The target is a CPXCG motif-containing cysteine-rich protein from Pseudomonadota.

Target sequence: MATTIENYFQPGWRDQLHTCAACEWKGSSRAMVMELDEDATEYDCPVCENPMLVVLHPDLAQVRAAAAEGNAEAQEQLDIVASAPRPE

Starting antibody Fv, numbered sequentially along each chain: VH: EVQLVESGGGLVQPDGSLRLSCAVSGYKNILLSWDNWIRQTPGKGLEWVASVNLNGEAYYNPSVKGRITISRDGSKNTFYLQMNSLRAEDTAVYYCAKSFYIDGLNILVVWGQGTLVTVSS VL: DIQLTQSPSSLSASVGDRVTITCRASKSLDEDGLSYLNWYQQKPGRAPKLLIYAASGRISGVPSRFSGSGSGTHFTLTISSLQPEDFATYYCQQELDYPWTFGQGTKVEIK

Predicted structure:
């Protein structure tokens, strides 16, 4: 039902238009109802709250791959991870 | 679910020091988040105090610069506000908050319950 | 520093009323197609709760009677049908420039 974005660093996903399967509302994630979860951000239709988009938060492998391709945000994430706590 | 709990508030004399702590639980991935302190008084309302970003860079309200330090202890999932040379005007409820960098915005999504700091002689 | 001025500072309204709160900024909050203006609700003794991000985006768990609009220097928060649980103080907040600043608040009382 909801579209999944598995690559957080994928360009353009924030501007993609989506159509609500339940009520025909159309728009981008910028106009949707946002829900933050541990591993993802969910975006719901602003009219009927039907789930429309799920954006997975990046894992370390994805951060490394995006940084290798020159993504500055991903490089910043690598710097943070190098100083971040170990799993306790 | 991400949860934040402040501690370390209390009564302190002018020119004294306090360290506030914010314990973070329920997170698995810190890659998109900043750590923040916001305070609230009847006279000034809500006031942003300090933030630390993804790279460990700290930002401060000019009103507190030089007296207050935000820091992280990544090994304890905790961040801190060290307050020195405290003044009566620093009396406030202090909230810790996580902001998430989403859609080009740094929005304060998760807040702690607040801890009261009272500076009086 | 960017100043945010809310109107009114307080109001009383009946259940079912439409309530509109305005926030004016001392400079435009628009950049790169975004408006850097958020709205919060705060109930007595509680932390602020994010309602609206980027002028018009609603956060999950926030009732649909809450909506935000505006751009540039003029923004509004609307409660389309006021409910008893909406008794609270509402704040706008900008994140365009440091220091991030909040409006002085609008207290909403239910008759």
């Amino acid at each position: 039902m909801a579209t999944t974005i598995e690559n957080y660093f994928q360009p353009g996903w924030r501007d993609q238009l989506h159509t609500c399967a339940a009520c025909e509302w159309k728009g981008s994630s910028r106009a949707m109802v946002m829900e933050l979860d541990e591993d993802a951000t969910e975006y719901d239709c602003p009219v009927c709250e039907n789930p429309m988009l799920v954006v997975l938060h990046p894992d370390l492998a994805q951060v490394r791959a995006a940084a290798a391709e020159g993504n500055a945000e991903a490089q910043e994430q690598l710097d943070i991870v190098a100083s971040a706590p170990r799993p306790e | 679910e991400v949860q934040l709990v402040e501690s370390g508030g209390g009564l302190v004399q002018p020119d004294g020091s306090l360290r506030l702590s914010c314990a973070v639980s329920g997170y698995k991935n810190i890659l998109l988040s900043w750590d923040n302190w916001i305070r609230q008084t009847p006279g000034k309302g809500l006031e942003w105090v300090a933030s630390v970003n993804l790279n460990g860079e700290a930002y401060y309200n000019p009103s507190v610069k030089g007296r207050i330090t935000i820091s992280r202890d990544g090994s304890k999932n905790t961040f801190y506000l060290q307050m020195n040379s405290l003044r009566a005007e620093d009396t406030a409820v202090y909230y810790c908050a996580k902001s998430f960098y989403i859609d080009g915005l740094n929005i304060l999504v998760v807040w702690g319950q607040g801890t009261l700091v009272t500076v009086s002689s | 520093d960017i100043q945010l001025t809310q109107s009114p500072s307080s109001l009383s309204a009946s259940v079912g009323d439409r309530v509109t709160i305005t926030c004016r900024a001392s400079k435009s909050l628009d950049e790169d197609g975004l408006s850097y203006l958020n709205w919060y609700q705060q109930k007595p003794g509680r932390a602020p709760k994010l309602l609206i991000y980027a002028a018009s985006g609603r956060i999950s768990g926030v009732p649909s009677r809450f909506s935000g609009s505006g751009s540039g220097t003029h923004f509004t928060l609307t409660i389309s049908s006021l409910q008893p649980e909406d008794f609270a103080t509402y704040y706008c907040q900008q994140e365009l420039d440091y220091p991030w600043t909040f409006g002085q608040g609008t207290k909403v009382e239910i008759k």

All structures and binding outcomes here are computed, not measured.

The first step combines heavy-chain F100N with light-chain L34F and R58N, and is predicted to bind more weakly. In the starting template, F100 touches target L36, L34 touches target R30, and R58 forms a salt bridge with target E49. The model cannot place the variant reliably, and no single substitution can be blamed.

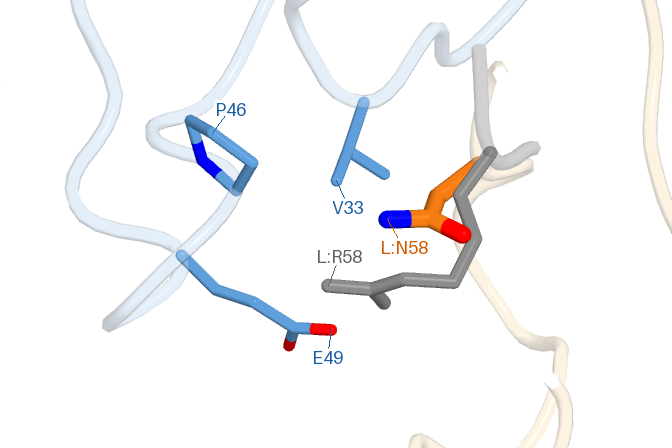
Light-chain R58N with target V33, P46 and E49; close-ups show old side chains gray, new ones orange and target residues blue. These views use one predicted model apiece and draw its polar contacts as dashes; the description keeps to bonds found in a majority of the models.

Heavy-chain N53R, in CDR-H2, is predicted to be beneficial. Asparagine only grazes target I80, whereas arginine lies against it and reaches a salt bridge with target E76. Length and positive charge probably both suit this acidic helix. The variant becomes the template.

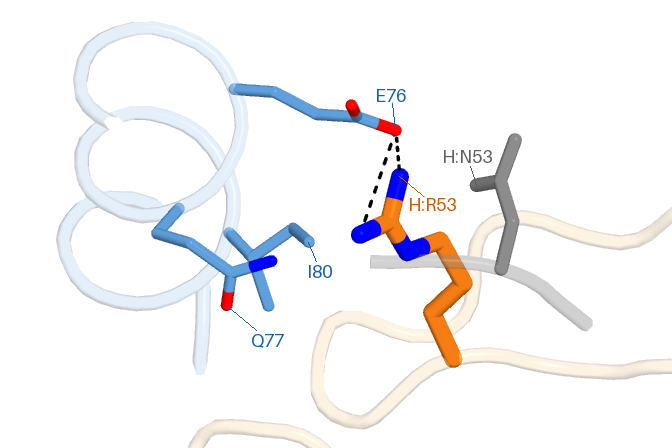
Heavy-chain N53R with target E76, Q77 and I80.

With the framework substitution light-chain Y53M, the design is predicted to bind much more weakly. Tyrosine hydrogen-bonds to the target backbone at S29 and M32 and contacts target R30 and M34. Methionine keeps only the M34 contact, suggesting that the ring and its hydroxyl matter.

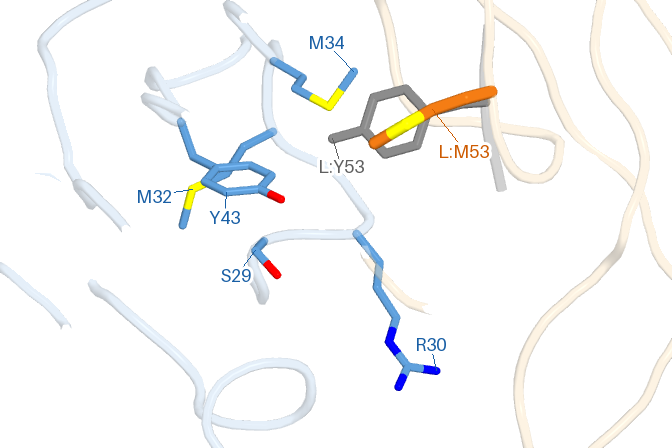
Light-chain Y53M with target S29, R30, M32 and M34.

Heavy-chain N55S with light-chain G33N, G57K and S60E is far less likely to bind, by the model, which finds no dependable arrangement. In the template, light-chain G57 and S60 make backbone hydrogen bonds with target R30 and M34, respectively. Larger, charged residues might disturb that pairing, though neither is isolated here.

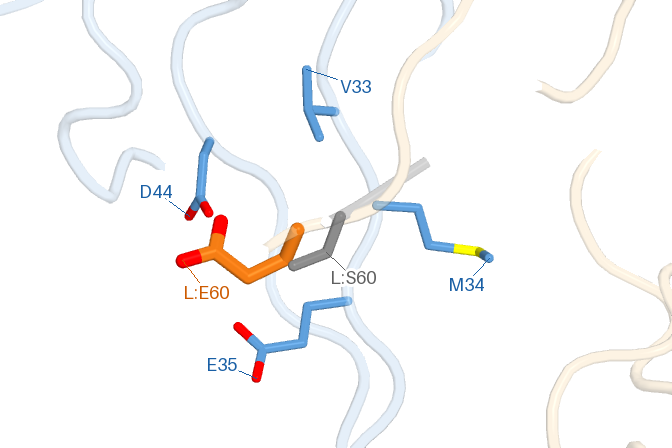
Light-chain S60E with target V33, M34 and E35.

The next step, heavy-chain L32F, R53W and I107L plus light-chain E31S, is predicted to be deleterious. Heavy-chain positions 32 and 107 still touch target Q77 and M34, and light-chain position 31 has no stable contact either way. Tryptophan stays against target E76 and I80 but cannot form the salt bridge, a plausible contributor to the loss.

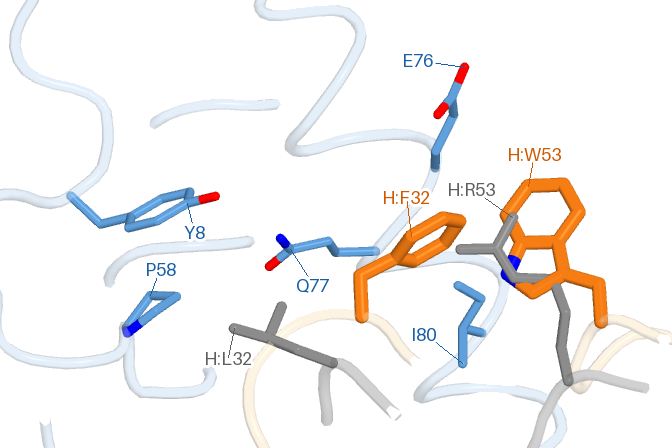
Heavy-chain L32F and R53W with target E76, Q77 and I80.

Light-chain G33Q, A54W and G57I together are predicted to be strongly deleterious. All replace small residues next to target R30, and the resulting complex is too uncertain to interpret. There may be little room for bulk here.

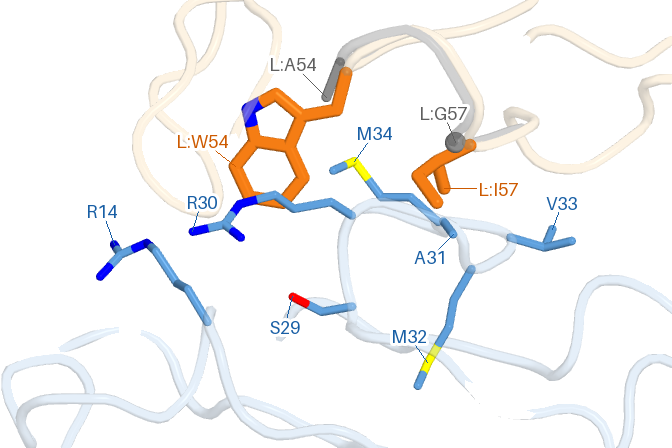
Light-chain G57I and A54W, overlaid on the template's pose, with target S29, R30 and M32.

Light-chain S60N is predicted to be neutral. Both residues touch target E35 and bond to target M34 through the backbone, an interaction that does not require serine. The template keeps S60.

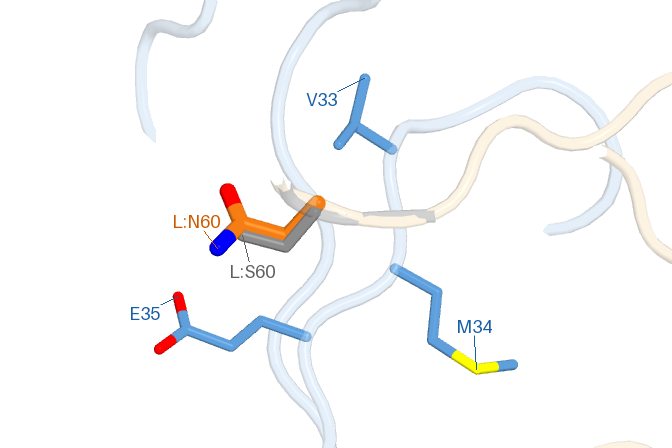
Light-chain S60N with target V33, M34 and E35.

With heavy-chain L32Y, Y101F and G104L, the design is predicted to bind much more tightly. In CDR-H1, Y32 extends leucine's contact with target Q77 to P58, V63, I80 and V81, and hydrogen-bonds to the P58 backbone. In CDR-H3, F101 spreads from target E73 to E76, Q77 and I80. L104 rests against target R14 and E73, where glycine barely reached R14. Broader nonpolar coverage of the target's helices probably explains the joint gain, and all three substitutions enter the template.

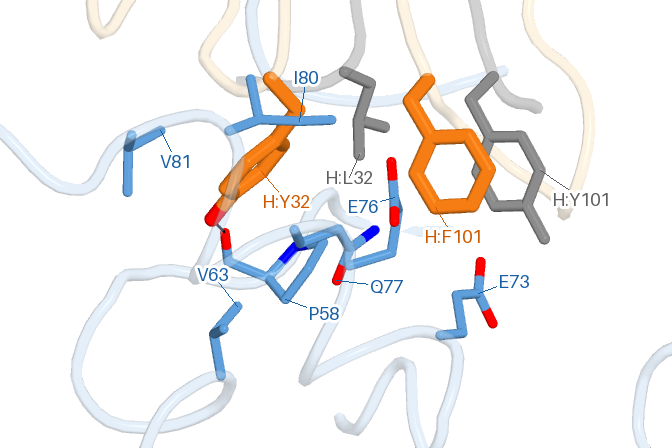
Heavy-chain L32Y and Y101F with target P58, V63, E73, Q77 and I80.

Heavy-chain W34S, L54M and F100A with light-chain E31R make a design more likely to bind, by the model. The local contacts do not explain this. Heavy-chain position 34 loses target I80, positions 54 and 100 loosen from target V81 and L36, and light-chain R31 makes no lasting contact. CDR-H1 may settle better, since heavy-chain Y27 now engages target L36, D37 and E38 as K28 and I30 give up contacts there. All four substitutions are carried forward.

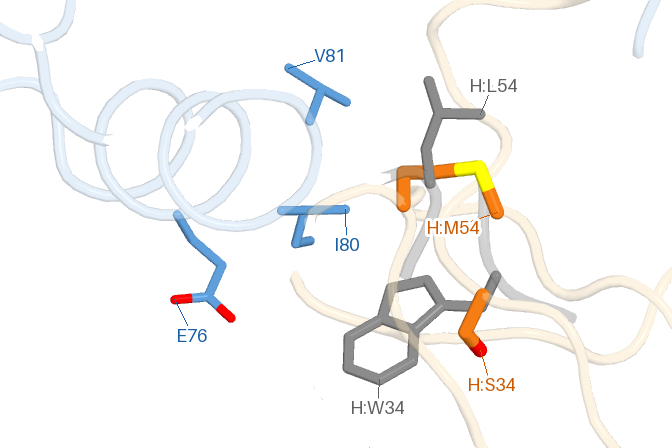
Heavy-chain L54M and W34S with target E76, I80 and V81.

Predicted binding is much weaker with heavy-chain N55D. Asparagine hydrogen-bonds to the target backbone at D79 and I80, while aspartate only skims target D79 and S83. Its negative charge is probably unwelcome beside D79 and the backbone carbonyls at the helix end.

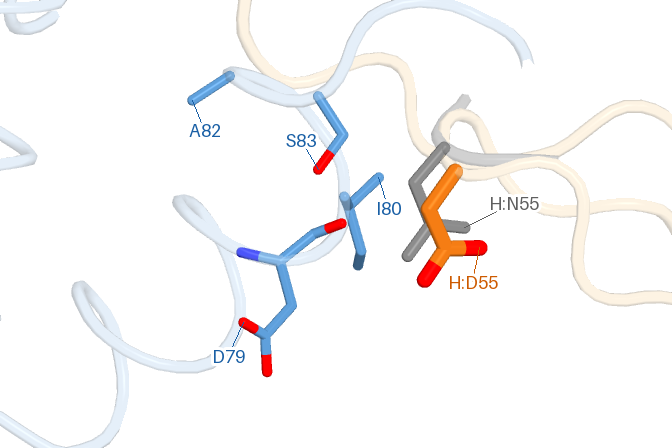
Heavy-chain N55D with target D79, I80 and S83.

Heavy-chain F101G is predicted to be highly deleterious. Removing the ring erases its contacts with target E73, E76, Q77 and I80. The antibody shifts and heavy-chain Y27 loses its hold, suggesting that F101 anchors the whole arrangement.

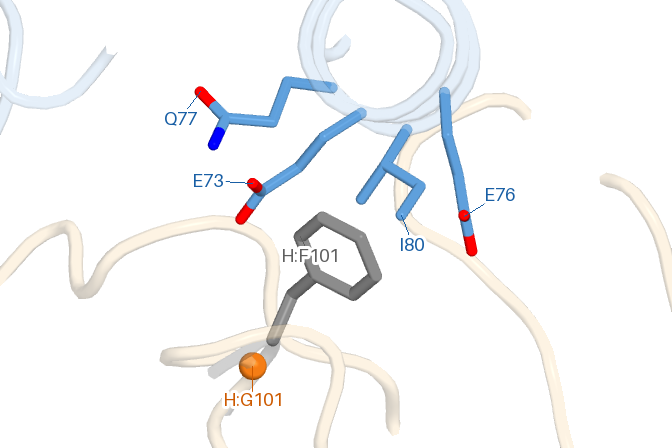
Heavy-chain F101G with target E73, E76, Q77 and I80.

A step joining heavy-chain N29F and I30R to light-chain Y53T and I59P is predicted to bind far more weakly. F29 lacks asparagine's hydrogen bonds to target D37 and H57, and the new heavy-chain R30 bonds to target H57 in place of Q77. Light-chain T53 hardly reaches target M34, while P59 remains peripheral. The binding position moves. Losing the tyrosine may contribute, as with Y53M.

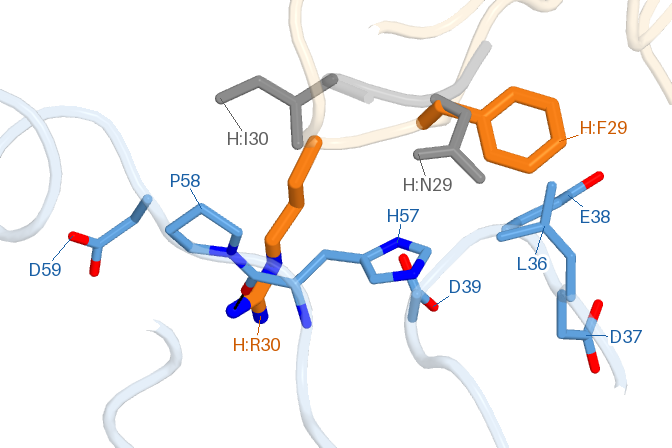
Heavy-chain I30R and N29F with target D37, E38, H57 and P58.

For heavy-chain N55A, the predicted effect is neutral. Alanine drops the hydrogen bond to target D79, keeps the backbone bond to target I80, and touches target V81 and A82. The amide thus seems dispensable, which points to charge as the problem with N55D. N55 stays in the template.

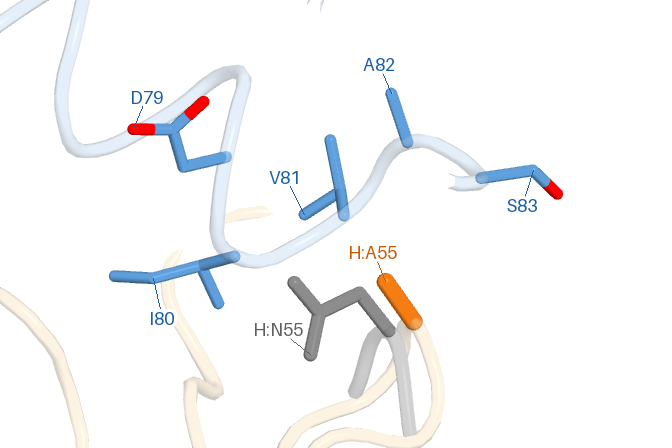
Heavy-chain N55A with target D79, I80, V81 and A82.

Heavy-chain Y32F and M54L with light-chain D32G and I59L are less likely to bind, by the model. Y32 has only light contact with target L36 and I80 in the current template, and F32 gains target P58, Q77 and V81. The other positions remain marginal or out of contact, so local changes do not account for the decline. Heavy-chain Y27 does lose its target contacts.

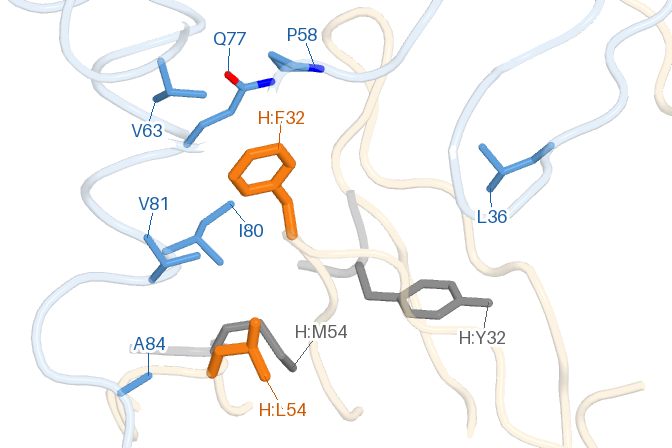
Heavy-chain Y32F and M54L with target P58, Q77, I80 and V81.

Combining heavy-chain K28Y and N55W with light-chain R58L leaves predicted binding about the same. Y28, like lysine, just brushes target E38, and W55 trades hydrogen bonds for contact with target V81 and S83. L58 loses the bond to target P46 but preserves backbone pairing with target M34, which may matter more. The template is unchanged.

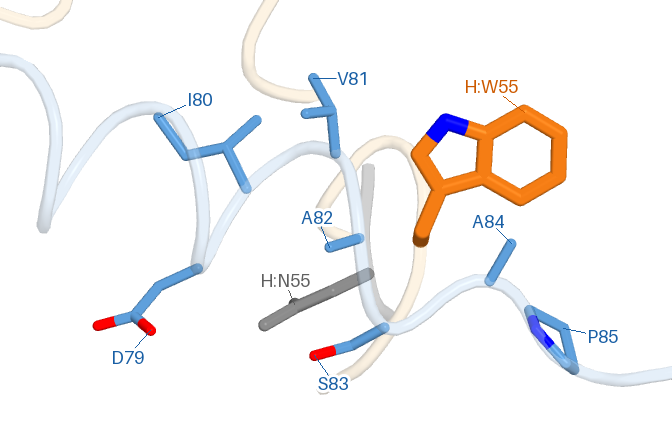
Heavy-chain N55W with target I80, V81 and S83.

The design with heavy-chain F101H is predicted to bind more weakly. Histidine retains target I80 and makes a backbone hydrogen bond to target Q77, but loses target E73 and E76. A smaller, more polar ring apparently covers this helix less well.

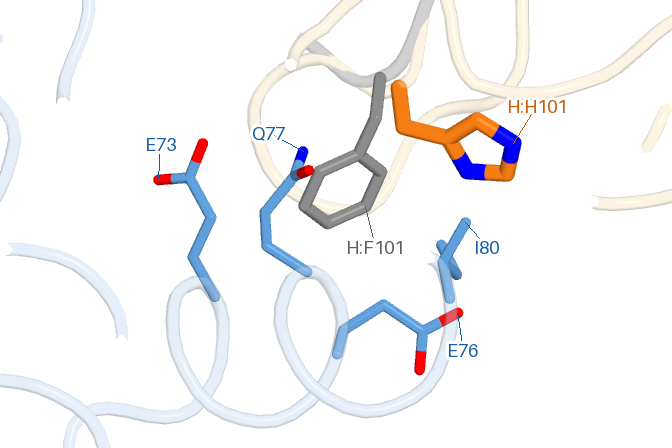
Heavy-chain F101H with target E73, E76, Q77 and I80.

Heavy-chain D103M is predicted to make no real difference. Aspartate forms salt bridges with target R14 and R30, whereas methionine simply lies against R14. The charge pairs seem to offer little net advantage, and D103 is retained.

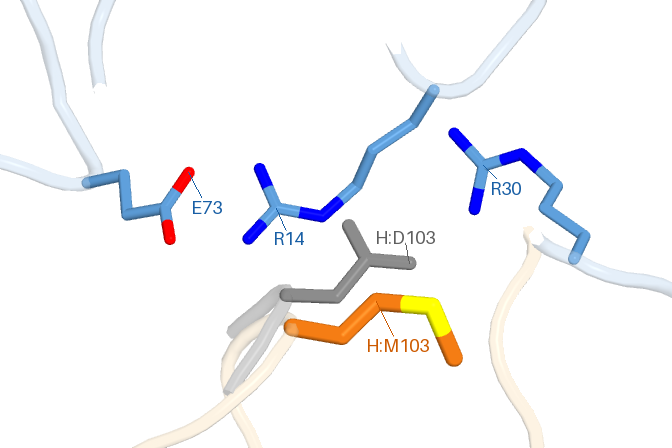
Heavy-chain D103M with target R14, R30 and E73.

The best design overall carries heavy-chain L32Y, W34S, N53R, L54M, F100A, Y101F and G104L, plus light-chain E31R. It is predicted to bind much more tightly than the starting antibody, with a confidently modelled interface.

Final sequence: VH: EVQLVESGGGLVQPDGSLRLSCAVSGYKNILYSSDNWIRQTPGKGLEWVASVRMNGEAYYNPSVKGRITISRDGSKNTFYLQMNSLRAEDTAVYYCAKSAFIDLLNILVVWGQGTLVTVSS VL: DIQLTQSPSSLSASVGDRVTITCRASKSLDRDGLSYLNWYQQKPGRAPKLLIYAASGRISGVPSRFSGSGSGTHFTLTISSLQPEDFATYYCQQELDYPWTFGQGTKVEIK

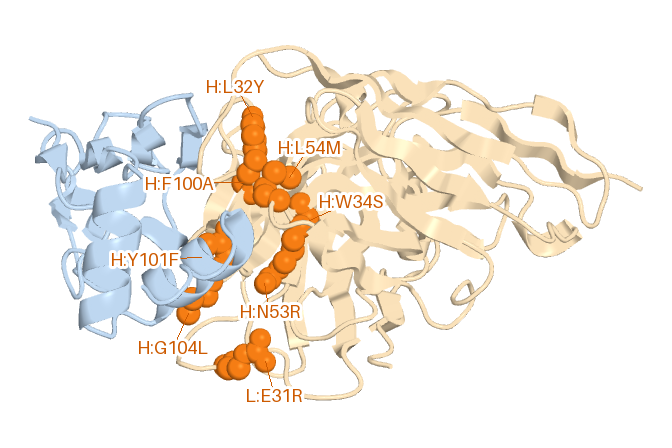
The final complex, with the target pale blue, the antibody pale orange and side chains that differ from the start as orange spheres.

The predictions favor a binder that grips both the target helix from E73 to I80 and the target strand around M34. Against the helix, they favor a nonpolar aromatic ring at heavy-chain 101 and a long, positive side chain at heavy-chain 53 to meet target E76. Heavy-chain Y32 and L104 accompany the largest predicted gain, though neither is tested alone. At the strand, the model prefers tyrosine at light-chain 53 and preserves backbone pairing through light-chain 58 and 60, whose side chains have some freedom. Heavy-chain Y27 and N29 add hydrogen bonds around target L36, D37 and H57.

Heavy-chain 103 need not be charged, and heavy-chain 55 tolerates a small uncharged residue and possibly a large one. The predictions argue against aspartate at heavy-chain 55, a smaller or more polar residue at heavy-chain 101, and replacing light-chain Y53. More tentatively, since the evidence comes from combined substitutions, they disfavor bulk at light-chain 33, 54 and 57 beside target R30.